Client: The target is a YdhG-like domain-containing protein, with this sequence: MDPIPPEALLAEYPGPMRDIGEWLRGVVRRAIPTAIERVRPGWRLIGYDLPVGRRRTVYFAMIWAEPAHVHLGFEQGVLMDDPGGLLEGRGITKQVRWVNLAPNAMVEEDDLAGLLHEAARVASMSRSERVALAMSREDLGTG

The starting minibinder is: GVEELLARSARRVEVNKKKPELSPAEMSVTADLIMQLRDALEDYEDDEDIVAAARALLEHLYGFRQGYIRANG

Computed backbone of the complex, before any changes:
Amino acid sequence: MDPIPPEALLAEYPGPMRDIGEWLRGVVRRAIPTAIERVRPGWRLIGYDLPVGRRRTVYFAMIWAEPAHVHLGFEQGVLMDDPGGLLEGRGITKQVRWVNLAPNAMVEEDDLAGLLHEAARVASMSRSERVALAMSREDLGTG
Amino acid sequence: GVEELLARSARRVEVNKKKPELSPAEMSVTADLIMQLRDALEDYEDDEDIVAAARALLEHLYGFRQGYIRANG
Repeated sequence: MDPIPPEALLAEYPGPMRDIGEWLRGVVRRAIPTAIERVRPGWRLIGYDLPVGRRRTVYFAMIWAEPAHVHLGFEQGVLMDDPGGLLEGRGITKQVRWVNLAPNAMVEEDDLAGLLHEAARVASMSRSERVALAMSREDLGTG
Repeated sequence: GVEELLARSARRVEVNKKKPELSPAEMSVTADLIMQLRDALEDYEDDEDIVAAARALLEHLYGFRQGYIRANG
């Protein structure tokens, strides 16, 4: 089956949301040049895998659009430092967190790059390191 | 082990193939399975067919989670 290009997925949304999505693709590429981009068409999102060893890749980030905003999401967001308070999802999901972006949002690329670097750091941890980190953080409830 | 986890996950997927929305309890179980499968697949390489089936199941579970996020986020 031929892969679906990310541009085709984003083109299904209003122009401002398509533009935000394309911008976010650039932000990911600039912050984490080794990230592997792959559309997940059944769930209408753009997924990112991080190479974390010789044979290992870790699904760590994603972009998905809605009619009025776009999300940059993080598979293990519950484990990430979030000094700017940008991550949402607490109270909804156990692990996944996301930044909500609308056309008038005042979120800087550097803030998102910081979150992406933090996401990559967490994704690069060993299984036991992530378990230890999870046990040390009090906000890992069912949120 | 991994085989027992895969068998439980496959049975659940077949039963729940077209549910419109997961309850919070179902999502909690789904989140645990996602974490367990994702972490187990980091180191398991012994059987290509098992790995492929586990990855397909994991992708399916991610789909339920994304639907839950869209409905409840």

Consultant: Every structure and outcome discussed here is a computed prediction, not a laboratory measurement.

Client: The first design changes binder Ser28 to Asp and Ile69 to Ser. What happens?

Consultant: Ser28, in helix 2, hydrogen-bonds to target Lys94, while Ile69, in helix 3, rests against target Trp64, Thr93 and Trp98. The design underperforms in silico, so the start remains our reference, the best design so far. No reliable binding pose emerges. A small polar serine probably covers the two tryptophans poorly, though Asp28 may share the blame.

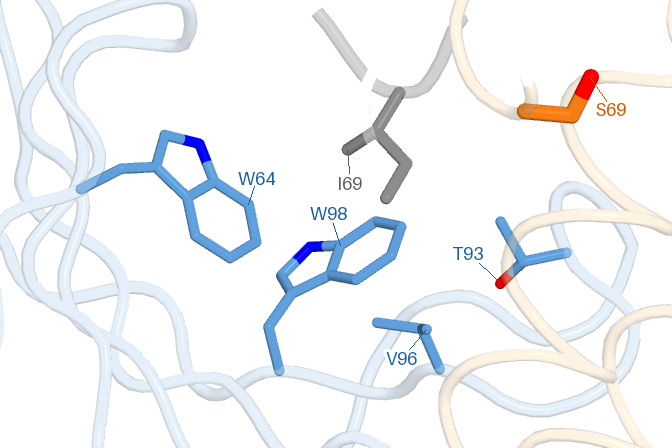
Ile69 to Ser is overlaid on the reference pose, with the old side chain gray, the new one orange, and target Trp64, Thr93, Val96 and Trp98 blue. In every panel, a dashed line is a polar contact in that particular model; the description keeps to bonds found in a majority of the models.

Client: What about binder Gly63 to Leu with Ile69 to Gly?

Consultant: Gly63, in helix 3, only grazes target Trp43, and Ile69 covers the tryptophan patch. Predicted affinity decreases, and the binder's placement is uncertain. Both designs that remove the isoleucine suggest that this patch needs a hydrophobic partner, but neither isolates that replacement.

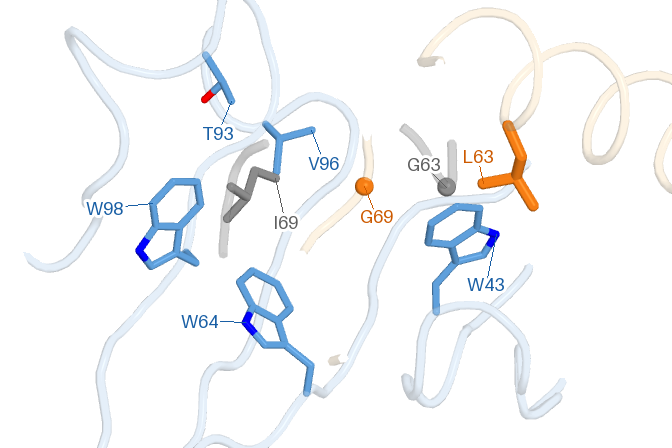
Ile69 to Gly and Gly63 to Leu are overlaid on the reference pose near target Trp43, Trp64 and Trp98.

Client: And binder Ala31 to Glu, in helix 2?

Consultant: Ala31 lies against target Lys94. This design outperforms the reference in silico by a wide margin and takes its place. Glu31 touches both target Thr93 and Lys94 and hydrogen-bonds to the Lys94 backbone, so its longer reach and carboxylate plausibly anchor this target loop. Binder Arg38 also trades its contacts with target Gln76 and Gln95 for a hydrogen bond to the Tyr59 backbone, and binder Tyr62 loses its hydrogen bond to target Glu75.

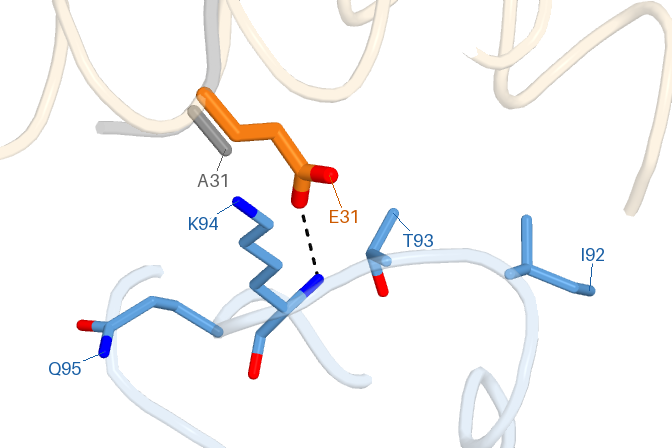
Ala31 to Glu is shown beside target Ile92, Thr93, Lys94 and Gln95.

Client: With Glu31 carried forward, how does binder Gln66 to Phe fare?

Consultant: Gln66, in helix 3, nestles against target Trp43 and Leu45. The replacement is predicted to be very harmful, leaving no dependable pose. Although those neighbors are hydrophobic, a rigid ring may not fit where a flexible glutamine does.

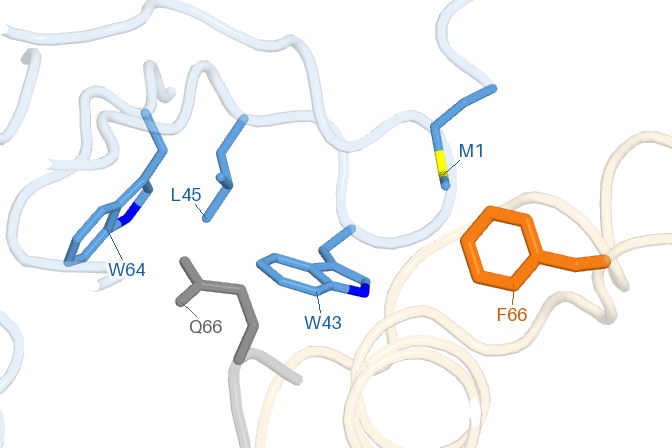
Gln66 to Phe is overlaid on the reference pose near target Trp43, Leu45 and Trp64.

Client: What comes of binder Arg55 to Glu with Gly73 to Gln?

Consultant: Binder Arg55, in helix 3, has no lasting target contact, and Gly73, at the chain's end, just brushes target Ile92 and Trp98. Predicted affinity increases greatly, and both replacements enter the reference. Gln73 hydrogen-bonds to target Trp64, Glu66 and His71, so its amide seems to extend the interface. Glu55 stays out of contact, but binder Asp46 gains a salt bridge to the target's own Arg55. The credit cannot be divided between the two replacements.

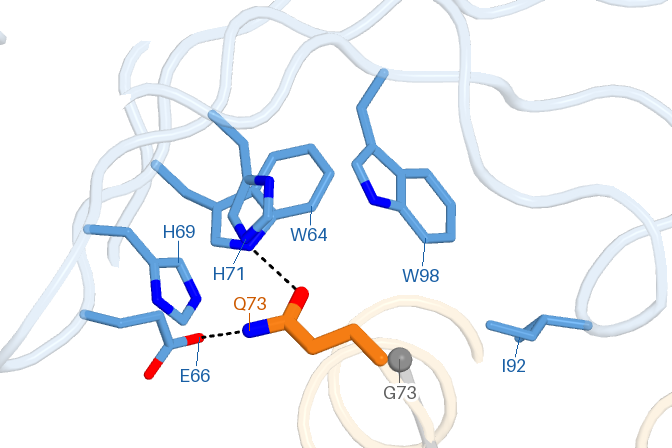
Gly73 to Gln is shown among target Trp64, Glu66, His71, Ile92 and Trp98.

Client: Next comes binder Tyr62 to Arg, in helix 3.

Consultant: Tyr62 leans on target Trp43 and Tyr59. The design strongly underperforms in silico. Arg62 keeps both contacts and even adds a salt bridge to target Glu75, while binder Arg38 shifts from target Tyr59 and Glu75 back to Gln76 and Gln95. Apparently the new charge pair cannot make up for losing a ring between aromatic neighbors, or for that shift.

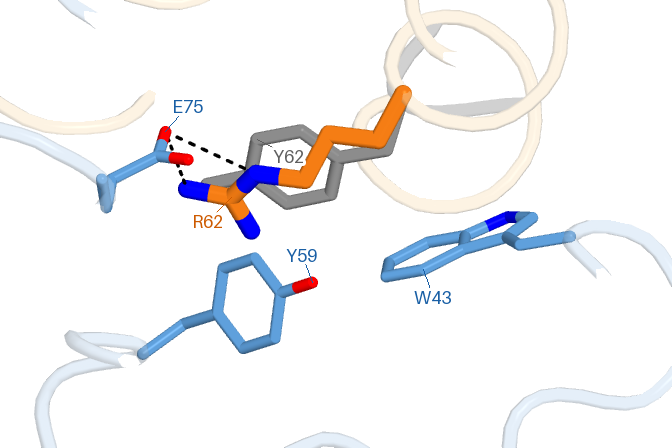
Tyr62 to Arg is shown with target Trp43, Tyr59 and Glu75.

Client: What does binder Gln66 to Phe do on the current reference?

Consultant: Gln66 still sits against target Trp43 and Leu45. Predicted affinity again decreases sharply, with no trustworthy pose. The added contacts at the binder's end evidently do not offset the likely misfit.

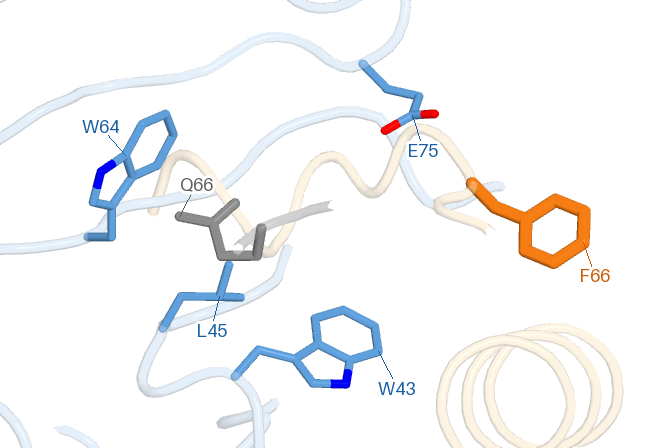
Gln66 to Phe is overlaid on the reference pose near target Trp43, Leu45, Trp64 and Glu75.

Client: How about binder Ile34 to Lys with Arg38 to Ile, both in helix 2?

Consultant: Ile34 hardly reaches target Glu75, whereas Arg38 lies against it and hydrogen-bonds to the target Tyr59 backbone. Together the replacements are predicted to be very harmful. The complex is unresolved. Isoleucine's side chain cannot donate that hydrogen bond, which may matter, but Lys34 could also contribute.

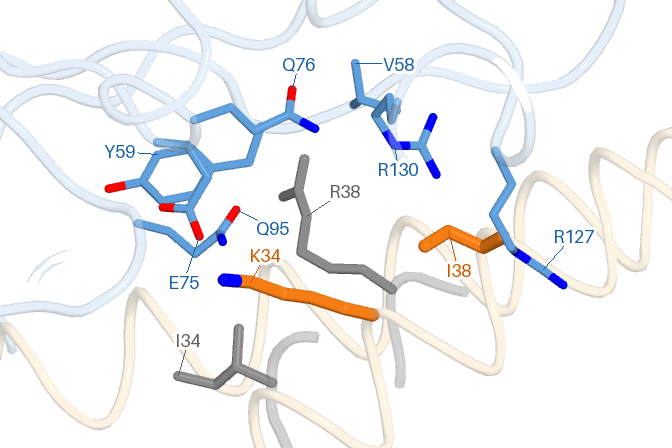
Arg38 to Ile and Ile34 to Lys are overlaid on the reference pose near target Tyr59, Glu75 and Gln76.

Client: And binder Tyr62 to Leu with Arg70 to Lys?

Consultant: Tyr62 contacts target Trp43 and Tyr59. Arg70, in helix 3, hydrogen-bonds to the target backbone at Trp43 and Arg44, despite the latter's like charge, and also touches Trp64 and forms a salt bridge with Glu66. Predicted affinity decreases steeply. Leu62 retains only target Tyr59, and Lys70 scarcely meets target Glu66. Lysine preserves the charge but probably cannot reproduce arginine's spread of hydrogen bonds, though either replacement could drive the loss.

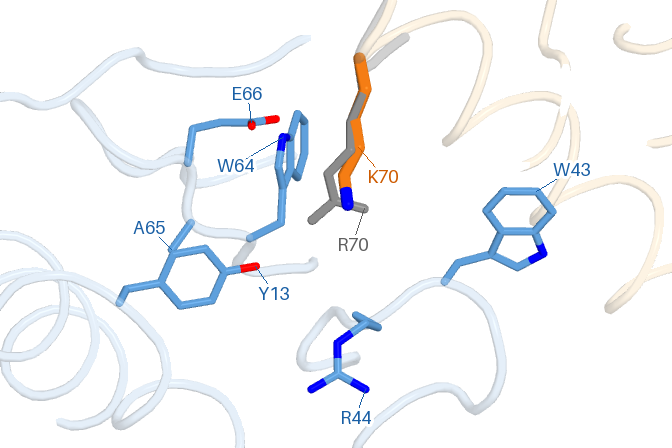
Arg70 to Lys is shown near target Trp43, Arg44, Trp64 and Glu66.

Client: What about binder Glu59 to Trp with Arg70 to Trp?

Consultant: Glu59, in helix 3, forms a salt bridge with target Arg40 and meets Trp43 through packing and a backbone hydrogen bond. Arg70 holds the network just described. This design underperforms badly in silico. Trp59 keeps the backbone bond and touches target Arg40 and Tyr59, but Trp70 makes only glancing contacts. Both salt bridges vanish, and aromatic bulk seems a poor substitute.

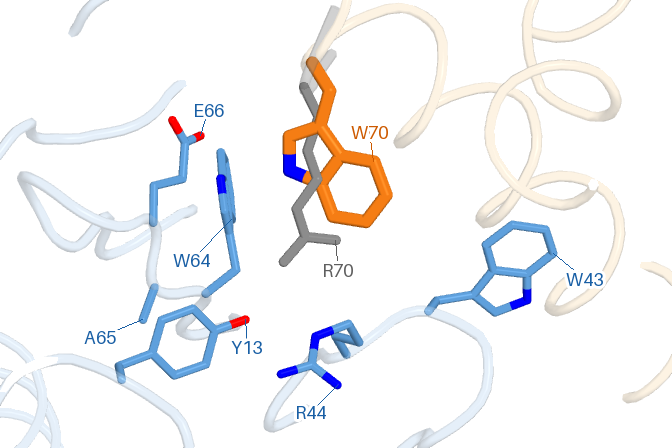
Arg70 to Trp is shown near target Trp43, Arg44, Trp64 and Glu66.

Client: How does binder Glu31 to Trp do?

Consultant: Glu31 holds target Thr93 and Lys94, including the backbone hydrogen bond. Tryptophan is predicted to be very harmful here, and the binder finds no convincing placement. The indole cannot accept a hydrogen bond as a carboxylate does, and it may be too large for this loop.

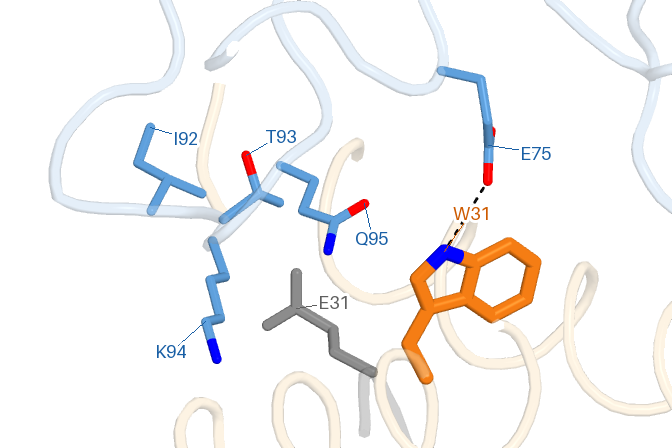
Glu31 to Trp is shown beside target Thr93, Lys94 and Gln95.

Client: And binder Tyr62 to Leu by itself?

Consultant: The tyrosine's partners are again target Trp43 and Tyr59. Predicted affinity decreases greatly, so the earlier paired loss need not come from Lys70. Leu62 touches both partners, but binder Asp39 and Asp46 lose salt bridges to target Arg127 and Arg55, respectively. Since arginine also fares poorly here, the site probably favors tyrosine's flat ring.

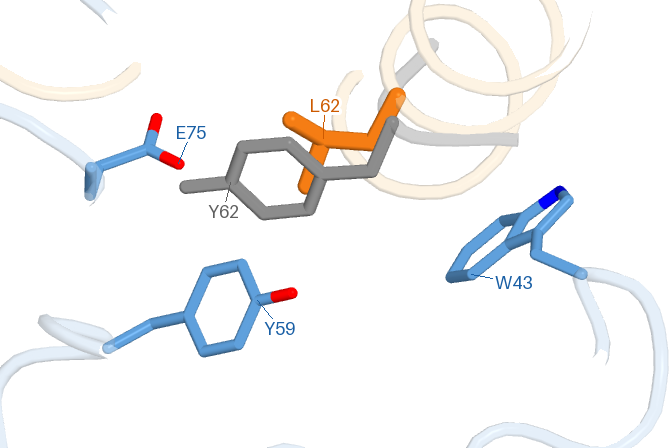
Tyr62 to Leu is shown with target Trp43, Tyr59 and Glu75.

Client: What follows from binder Glu31 to Asp with Asp46 to Ser?

Consultant: Glu31 reaches the target Lys94 backbone, and Asp46, in a binder loop, pairs with target Arg55. The design heavily underperforms in silico and has no settled pose. Aspartate may be too short for the backbone bond, but removing the charge at position 46 is another possible cause.

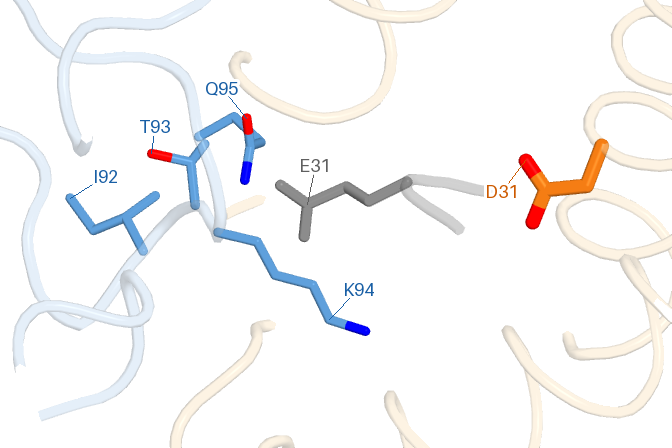
Glu31 to Asp is overlaid on the reference pose beside target Thr93, Lys94 and Gln95.

Client: How about binder Arg38 to Tyr with Asp43 to Glu?

Consultant: Arg38 engages target Tyr59 and Glu75, while Asp43, also in helix 2, forms a salt bridge with target Arg127. The pair is predicted to be very harmful, and the pose is uncertain. Because Glu43 keeps its charge, losing the arginine is the likelier cause, although Arg38 is never replaced alone.

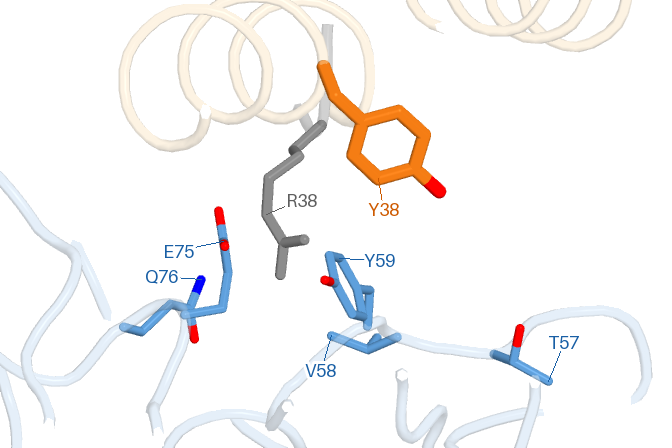
Arg38 to Tyr is shown near target Val58, Tyr59, Glu75 and Gln76.

Client: And binder Gly63 to Asn with Arg65 to Glu?

Consultant: Gly63 skims target Trp43. Arg65, in helix 3, forms a salt bridge with target Glu75 and rests on Val96. Predicted affinity decreases markedly. Asn63 gains packing and a backbone hydrogen bond with target Trp43, but Glu65, while still touching Val96, puts a negative charge beside Glu75. That repulsion plausibly outweighs any gain.

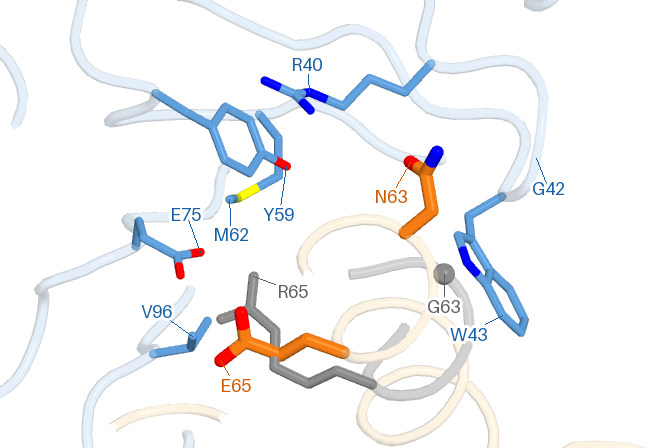
Arg65 to Glu and Gly63 to Asn are shown with target Trp43, Glu75 and Val96.

Client: What does binder Ala71 to Lys do?

Consultant: Ala71, in helix 3, makes no persistent contact with the target. The replacement is predicted to be helpful and joins the reference. Lys71 has no stable partner either, and binder Gln73 loses its packing against target His71, so the contacts do not explain the gain.

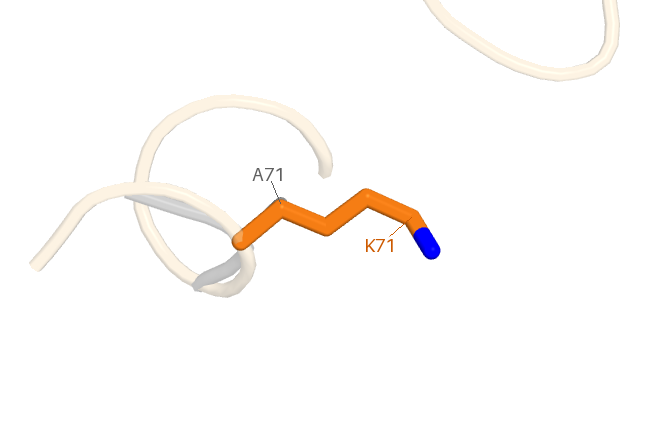
Ala71 to Lys is shown with no target residue close enough to draw.

Client: Which design is best overall?

Consultant: The one combining Ala31 to Glu, Arg55 to Glu, Ala71 to Lys and Gly73 to Gln. It far outperforms the start in silico, with a confidently predicted interface. Its sequence is: GVEELLARSARRVEVNKKKPELSPAEMSVTEDLIMQLRDALEDYEDDEDIVAAAEALLEHLYGFRQGYIRKNQ

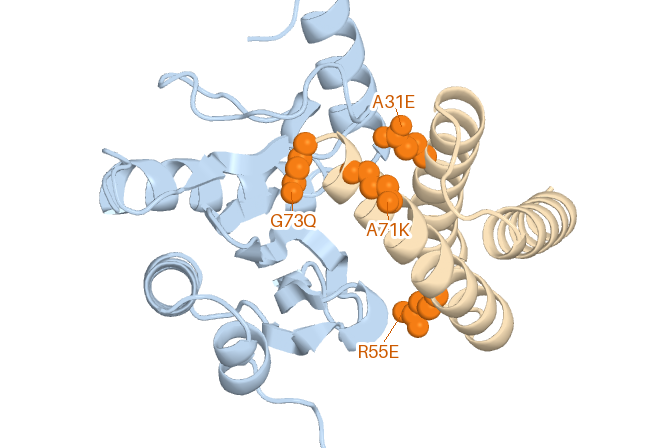
The final complex shows the target in pale blue and the binder in pale orange, with side chains that differ from the start as orange spheres.

Client: So what does this target want from a binder?

Consultant: On binder helix 2, the predictions favor Glu31 reaching the target Lys94 backbone and Arg38 reaching the Tyr59 backbone. Acidic binder residues 39, 42 and 43 face target Arg56, Arg127 and Arg130, though their individual worth is untested.

On helix 3, they favor aromatic Tyr62 against target Trp43 and Tyr59, and flexible Gln66 against Trp43 and Leu45. Paired replacements also point to hydrophobic Ile69 over target Trp64 and Trp98, Glu59 opposite target Arg40, Arg65 and Arg70 opposite target Glu75 and Glu66, and a hydrogen-bonding Gln73 at the binder's end.

The predictions disfavor bulky rings at binder positions 31 and 66 and leucine or arginine at 62. Less conclusively, they argue against shrinking residue 69, shortening Glu31, or giving up the arginines at 38, 65 and 70.